# Shaping a nanobody against a bacterial HicB family protein

The target, a bacterial HicB family protein or one domain of it, had this sequence: MMKYKGYTGHVKYDDEAKIFHGEVLGIKDVATFQGTTVEEIEQAFKDSVDDYLAFCKERGEEPDRPFSGKFNLRIPPELHAKLSIAAQLQGESLNNYITKMLHKFVA

The binder, a nanobody, began as: QWQLVESGGGLVQAGGSLRLSCTASGFTFRVYYFGWYRQTAGNEREWVAFISYRGSTKYADSVKGRFTISRDNAKNTVYLQMNSLKPEDTAVYYCAASNSDFRLRFKYWGQGTPVTVSS

Co-folded model of the target and the binder:
């Protein structure tokens, strides 16, 4: 995956259009970019990020932060209690316990 | 270096037709989005038409049914066919291009070609 100014770009091959198609990850808006070579798709990604940042500045809005490792999660109170109890029984913080569980399922 | 060059503007009577051309160089044309904008003195540029790299099109309500945007990837050229022209279509027409799609923001602009529609 490509990285620029703290943002990540994901690229896939579009076999119908015979091009590379990319998307900027970790922002609420949809931002896509295209290219036909490695150099072209890399520059398109950087341009897409720069365009996003310029737009945020023009509107006086804070850009979405790249993946910081912090995010808000809403879960049912009963699940929250179960996770807290499970973490306590393992002798771990809630944050560490949840992190380990998530690693199992996304890795 | 990239370049966008508009042509085909001029003077035409109301009810007439014109075809504008925008020739692009310095780009990999087939991965670019293109748009046409127009501007009258003292006003902001007004969006007219859009074409995606896949050929999907959109139009401003004021030109829908009268204007057609098209592209020829072999000639690196975008066209705006303008039919049933009205005096209010009088403006400088600009070609715009981008290879990224974030809220249809365009990064590259041509110099403009003037169109005058007389009554």
């Amino acid at each position: 995956m490509m990285k620029y100014k703290g943002y990540t770009g994901h690229v896939k091959y579009d076999d119908e259009a015979k091009i590379f198609h990319g998307e900027v990850l970790g922002i609420k808006d949809v931002a896509t970019f295209q290219g036909t070579t490695v150099e072209e798709i890399e520059q398109a990604f950087k341009d897409s990020v720069d365009d996003y940042l310029a737009f945020c500045k023009e509107r006086g809005e804070e850009p979405d932060r790249p993946f910081s490792g912090k995010f808000n999660l809403r879960i049912p109170p009963e699940l929250h209690a179960k996770l807290s109890i499970a973490a306590q029984l393992q002798g771990e913080s809630l944050n560490n316990y949840i992190t380990k569980m998530l690693h199992k399922f996304v890795a | 270096q990239w370049q966008l060059v508009e042509s085909g503007g001029g003077l035409v009577q109301a009810g007439g037709s014109l075809r504008l051309s925008c020739t692009a160089s310095g780009f990999t044309f087939r991965v670019y989005y293109f748009g046409w904008y127009r501007q009258t003195a003292g006003n902001e540029r007004e969006w007219v038409a859009f074409i995606s790299y896949r050929g999907s099109t959109k139009y401003a309500d004021s030109v829908k049914g009268r204007f057609t945007i098209s592209r020829d990837n072999a000639k690196n050229t975008v066209y705006l066919q303008m039919n049933s022209l009205k005096p209010e279509d009088t403006a400088v027409y600009y070609c715009a291009a981008s290879n990224s799609d974030f809220r249809l923001r365009f990064k590259y602009w041509g110099q403009g070609t003037p169109v005058t529609v007389s009554s």

Let us start with the site. On the target, it spanned a strand from Ala31 to Gly35, neighboring strand residues including Asp14, Ile19 and His21, and a helical surface from Glu40 to Arg59, where acidic side chains lay among aromatic ones.

Every structure and outcome here was computed, and nothing was measured. In each round, a script mutated the best design so far, which we will call the parent. Numbering runs sequentially along each chain, with no antibody scheme applied to the nanobody or its binding loops, CDR1 to CDR3.

## Round 1: T28N and R30I

We began with T28N and R30I in CDR1, a pair that was favored by the calculation. The starting nanobody could not be placed reliably on the target, so we had no earlier contacts to compare. Now binder Asn28 hydrogen-bonded to target Thr36 and Glu40, while binder Ile30 rested against target Ile19 and Thr36.

An amide among polar groups and a hydrocarbon beside another hydrocarbon both made chemical sense, but neither could be credited separately. This design became the parent.

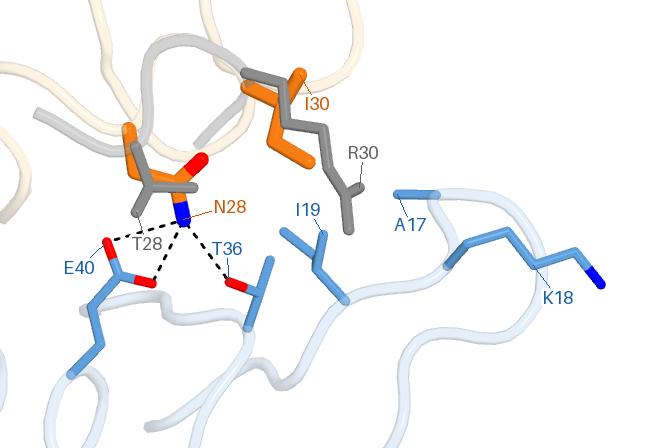
T28N and R30I near target Ile19, Thr36 and Glu40, with old side chains in gray, new ones in orange and target residues in blue. Throughout, dashed lines are the polar contacts of just the one model drawn; the text follows the consensus of the predictions, so the two can differ.

## Round 2: R54Y

With R54Y in CDR2, the modelled interaction got weaker. The parent's Arg54 had formed salt bridges with target Asp14 and Glu16, whereas the mutant had no dependable binding position. A neutral tyrosine presumably could not replace a positive charge between two carboxylates. We kept the arginine.

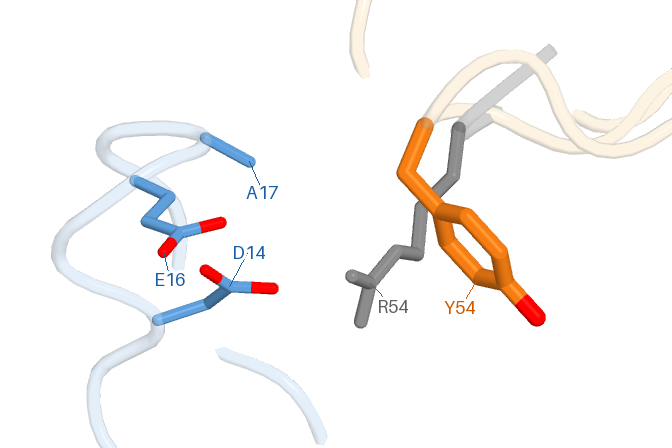
R54Y beside target Asp14, Glu16 and Ala17.

## Round 3: V31I and D101N

Combining V31I in CDR1 with D101N in CDR3 left predicted affinity about the same. Binder Val31 had touched target Ile19, Gln34 and Gly35, and the larger isoleucine also reached Glu40, to no evident benefit. Binder residue 101 bonded to target Thr32 backbone to backbone, something aspartate and asparagine both managed. Neither mutation was carried forward.

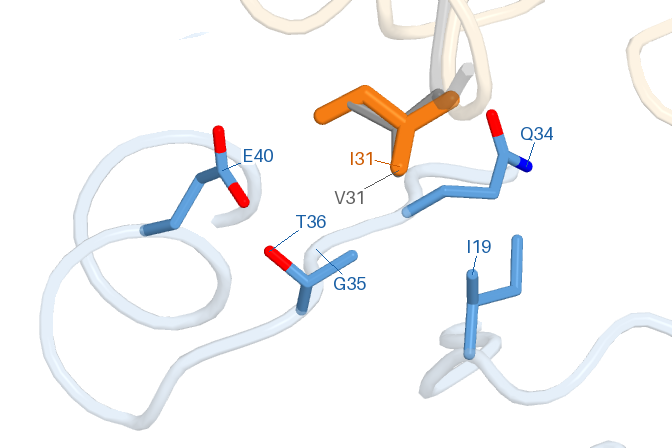
V31I with target Ile19, Gln34, Gly35 and Glu40.

## Round 4: N28T and N99D

The reversion N28T, together with N99D in CDR3, was computed to be unfavorable. Binder Asn28 had hydrogen-bonded to target Thr36 and Glu40, while binder Asn99 only grazed target Phe33, Gln34 and Ala44. The mutant's placement was too uncertain to read. Losing the amide at 28 may have hurt, as may bringing a negative charge toward an acidic helix. The parent stayed.

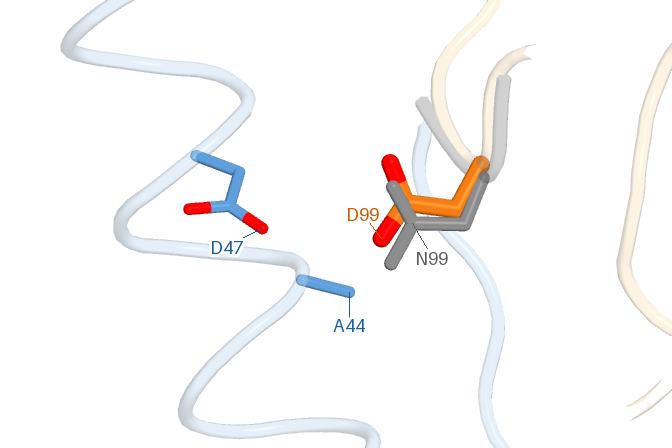
N99D near target Ala44 and Asp47.

## Round 5: R105Y

The calculation was essentially indifferent to R105Y in CDR3. Binder Arg105 had leaned on target Phe55 and formed a salt bridge with Glu58. Tyrosine gave up that bridge and lay against target Asp51 and Phe55.

Elsewhere, binder Asn99 gained a hydrogen bond to target Asp47, and binder Arg103 and Lys107 gained salt bridges to target Glu61 and Asp51, respectively. Gains and losses may have cancelled, and we retained Arg105.

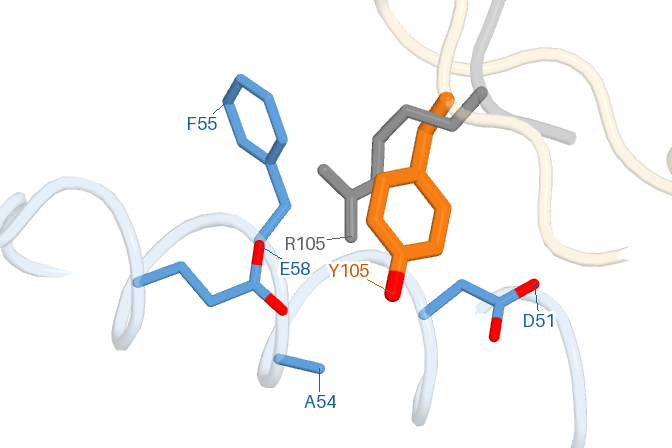
R105Y alongside target Asp51, Phe55 and Glu58.

## Round 6: N28T and V31I

Pairing N28T with V31I was expected to reduce affinity. In the parent, Asn28 had engaged target Thr36 and Glu40, and Val31 had sat against target Ile19, Gln34 and Gly35. The mutant gave no trustworthy complex. Because V31I had been tolerated in round 3, and both pairs containing N28T had lost ground, suspicion fell on the loss of Asn28, though that remained an inference. Both mutations were dropped.

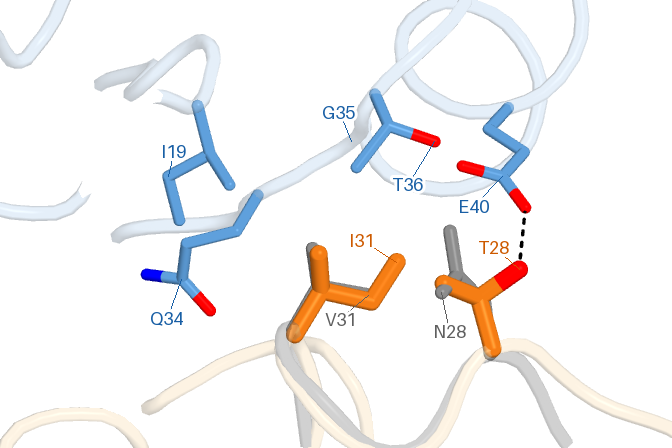
N28T and V31I among target Ile19, Gln34, Thr36 and Glu40.

## Round 7: K107H

After K107H in CDR3, the modelled interaction was about as strong as before. Binder Lys107 had made a salt bridge with target Asp47. Histidine instead touched target Asp47 and Asp51, hydrogen-bonding to the latter. Binder Asn99 also gained a bond to the backbone of target Gln34, while binder Ile30 lost contact with target Thr36. This acidic patch apparently accepted a hydrogen bond in exchange for a charge pair. Lysine remained.

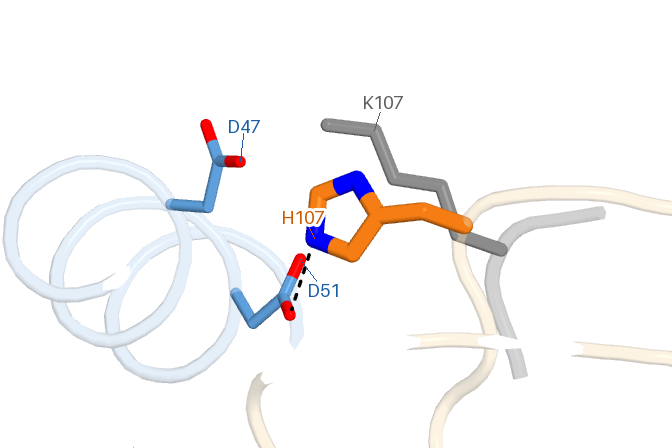
K107H next to target Asp47 and Asp51.

## Round 8: Y53M

Y53M in CDR2 was disfavored by the calculation. Consider what binder Tyr53 had been doing: it hydrogen-bonded to target Asp14 and His21 while nestling against Ala17, Ile19 and Gln34. With methionine, the binder's position became uncertain. A flexible, nonpolar chain probably replaced neither the flat ring nor its polar tip, and the parent was unchanged.

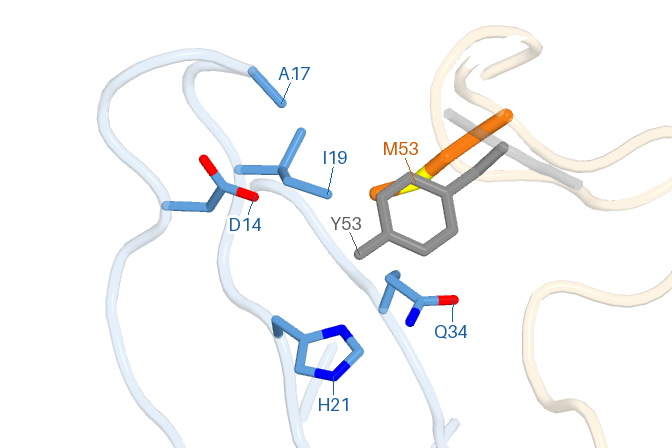
Y53M amid target Asp14, Ile19, His21 and Gln34.

## Round 9: Y53F

At the same position, Y53F was expected to reduce affinity. This was a cleaner comparison, because phenylalanine kept the ring and removed only the hydroxyl. Even so, no convincing binding arrangement emerged. That suggested the hydrogen bonds to target Asp14 and His21 mattered, and that a ring alone was insufficient. Tyrosine stayed.

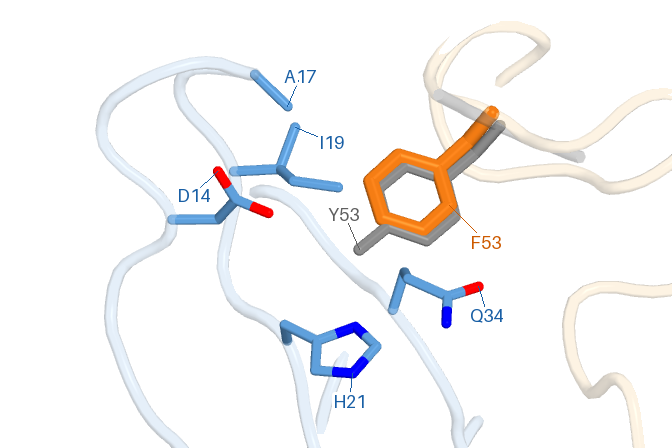
Y53F with target Asp14, Ala17, Ile19 and His21.

## Round 10: I30E and Y53I

When I30E and Y53I came together, the modelled interaction got much weaker. The new contacts could not be established, but the old ones offered clues. Binder Ile30 had lain against target Ile19 and Thr36, probably a poor home for a carboxylate. Isoleucine at binder position 53 had no side-chain group to bond with target Asp14 or His21. Either change or both could have contributed, and we kept neither.

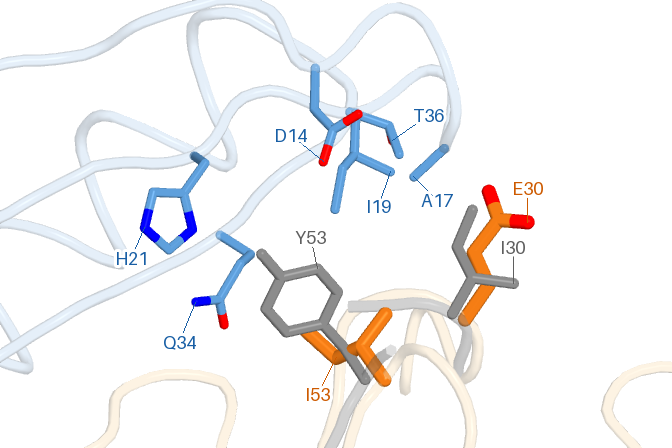
I30E and Y53I near target Asp14, Ile19, His21 and Thr36.

## Round 11: I30L and R103E

The calculation disfavored I30L combined with R103E in CDR3. Binder Arg103 had formed a salt bridge with target Asp29 and rested on Phe55, although it also lay close to the target's positive Arg59. Reversing the charge might have eased that repulsion while creating another with Asp29. Leucine, branched differently from isoleucine, might also have fitted less well against target Ile19 and Thr36. The mutant could not be positioned reliably, and the parent stood.

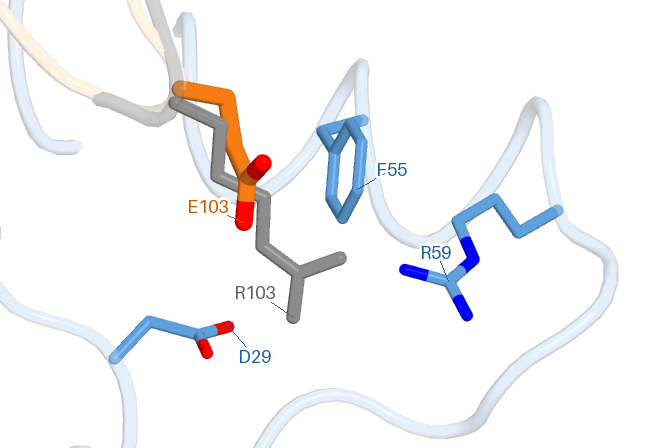
R103E with target Asp29, Phe55 and Arg59.

## Round 12: Y33R

Y33R in CDR1 was computed to be roughly neutral. Binder Tyr33 had hydrogen-bonded to target Thr32 and Gln34 and pressed against Gln34. Arginine lost that packing but bonded to the same partners, suggesting that polar reach mattered more here than a ring. We continued with tyrosine.

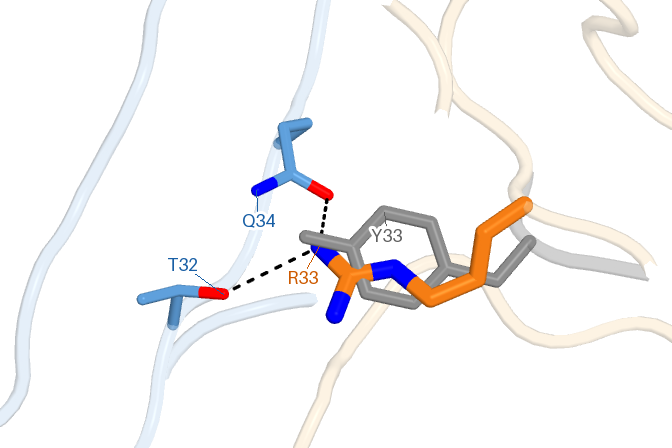
Y33R beside target Thr32 and Gln34.

## Round 13: S100Y

S100Y in CDR3 was expected to enhance affinity greatly. The binder's small Ser100 had touched only target Ser48. Tyrosine spread across target Phe33, Asp47, Ser48 and Asp51, reaching both strand and helix. Meanwhile, the backbones of binder Val31 and Asn99 gained hydrogen bonds to target Gln34.

The likely reading was that the ring filled space serine had left open, helping the neighboring loops settle against the strand. This design became the parent.

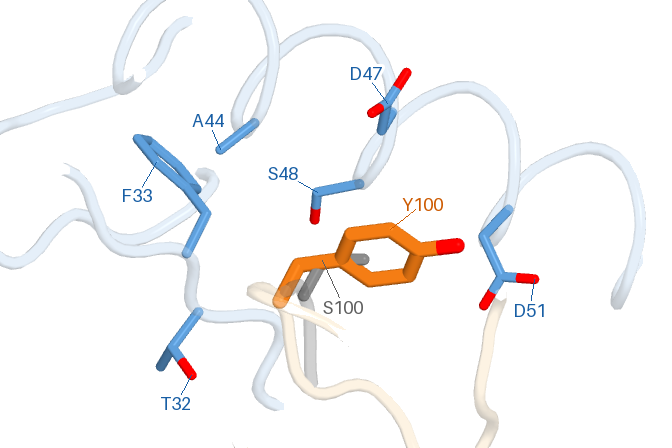
S100Y among target Phe33, Asp47, Ser48 and Asp51.

## Round 14: D101L

Next door, D101L made the modelled interaction stronger. Leucine kept the same main-chain hydrogen bond to target Thr32. Binder Asn99 gained a bond to the backbone of target Gln34 while losing one from its own backbone to that residue.

These contacts did not explain the gain. Nor was removing the charge an obvious answer, since the pair containing D101N had made no difference. Leucine's shape or nonpolar character may have helped, and it joined the parent.

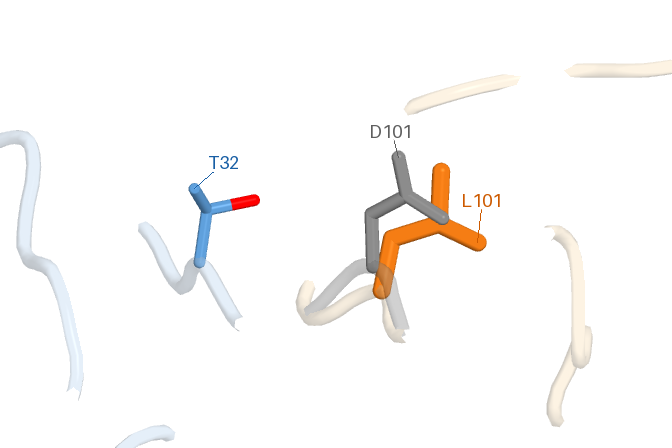
D101L next to target Thr32.

## Round 15: N28H and Y53K

N28H with Y53K was strongly disfavored by the calculation. Binder His28 still bonded to target Thr36 but lost asparagine's hold on Glu40, and binder Ile30 slipped away from target Thr36. Binder Lys53 formed a salt bridge with target Asp14, bonded to His21 and Gln34, and touched Ile19, but lacked tyrosine's packing against Ala17 and His21.

Notice that a new salt bridge did not guarantee a better prediction. The missing ring, the lost Glu40 bond or both may have outweighed it. Neither mutation was kept.

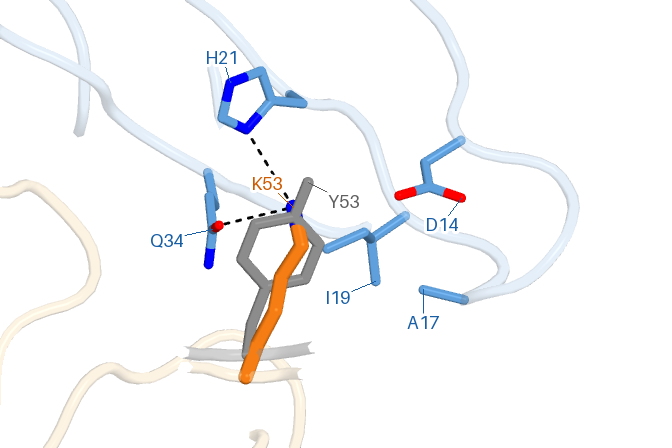
Y53K surrounded by target Asp14, Ala17, Ile19, His21 and Gln34.

## Round 16: F102Y

Predicted affinity held about steady with F102Y in CDR3. Either ring lay against target Asp29, Ala31, Tyr52 and Phe55, and the added hydroxyl found no bonding partner on the target. Binder Asn99 regained a backbone hydrogen bond to target Gln34 without a clear benefit. The ring seemed to do the work, and phenylalanine remained.

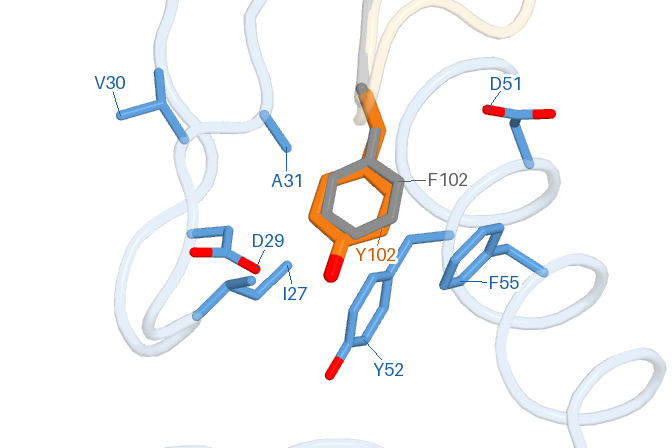
F102Y with target Asp29, Ala31, Tyr52 and Phe55.

## Round 17: L101F and K107R

Together, L101F and K107R were computed to be unfavorable. Binder Phe101 preserved the backbone bond to target Thr32, and binder Arg107 preserved the salt bridge to target Asp47. However, binder Asn99 lost its bond to the backbone of target Gln34. Extra bulk may have shifted CDR3, but the contacts did not reveal which mutation was responsible. We kept the parent.

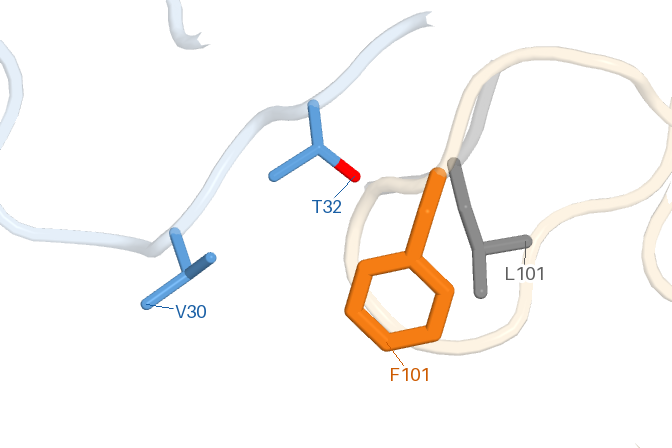
L101F near target Val30 and Thr32.

## The design carrying T28N, R30I, S100Y and D101L

The best design overall came from round 14. It was strongly favored over the starting nanobody, and its interface was predicted with confidence.

Its sequence was: QWQLVESGGGLVQAGGSLRLSCTASGFNFIVYYFGWYRQTAGNEREWVAFISYRGSTKYADSVKGRFTISRDNAKNTVYLQMNSLKPEDTAVYYCAASNYLFRLRFKYWGQGTPVTVSS

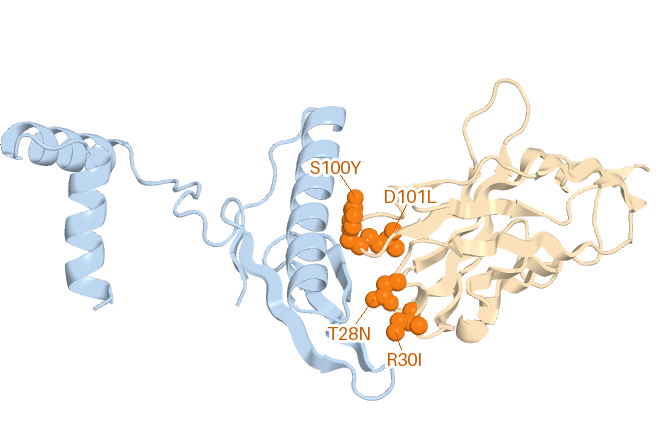
The whole complex, with the target in pale blue, the binder in pale orange and the side chains from T28N, R30I, S100Y and D101L as orange spheres.

## What this target wanted from a binder

Along the target's strand and helix, the predictions favored a CDR3 that combined backbone pairing with aromatic packing. Binder Asn99 and Leu101 paired with the backbone of target Gln34 and Thr32, and leucine was the preferred side chain at 101. Binder Tyr100, the largest gain from a single mutation, spanned strand and helix, while either phenylalanine or tyrosine at 102 covered target Tyr52 and Phe55.

In the binder's other loops, they favored asparagine at 28, nonpolar side chains at 30 and 31 against target Ile19, and a long hydrogen-bonding side chain at 33. Position 53 appeared to need both the ring and the hydroxyl of tyrosine.

They also favored positive partners for the target's acids, most clearly binder Arg54 against target Asp14 and Glu16. Binder Arg103, Arg105 and Lys107 formed further salt bridges, although tyrosine at 105 and histidine at 107 were tolerated.

Finally, the predictions argued against replacing binder Tyr53 or Arg54. More tentatively, because those mutations came in pairs, they argued against giving up Asn28, placing acids at 30, 99 or 103, and enlarging 101 and 107 together.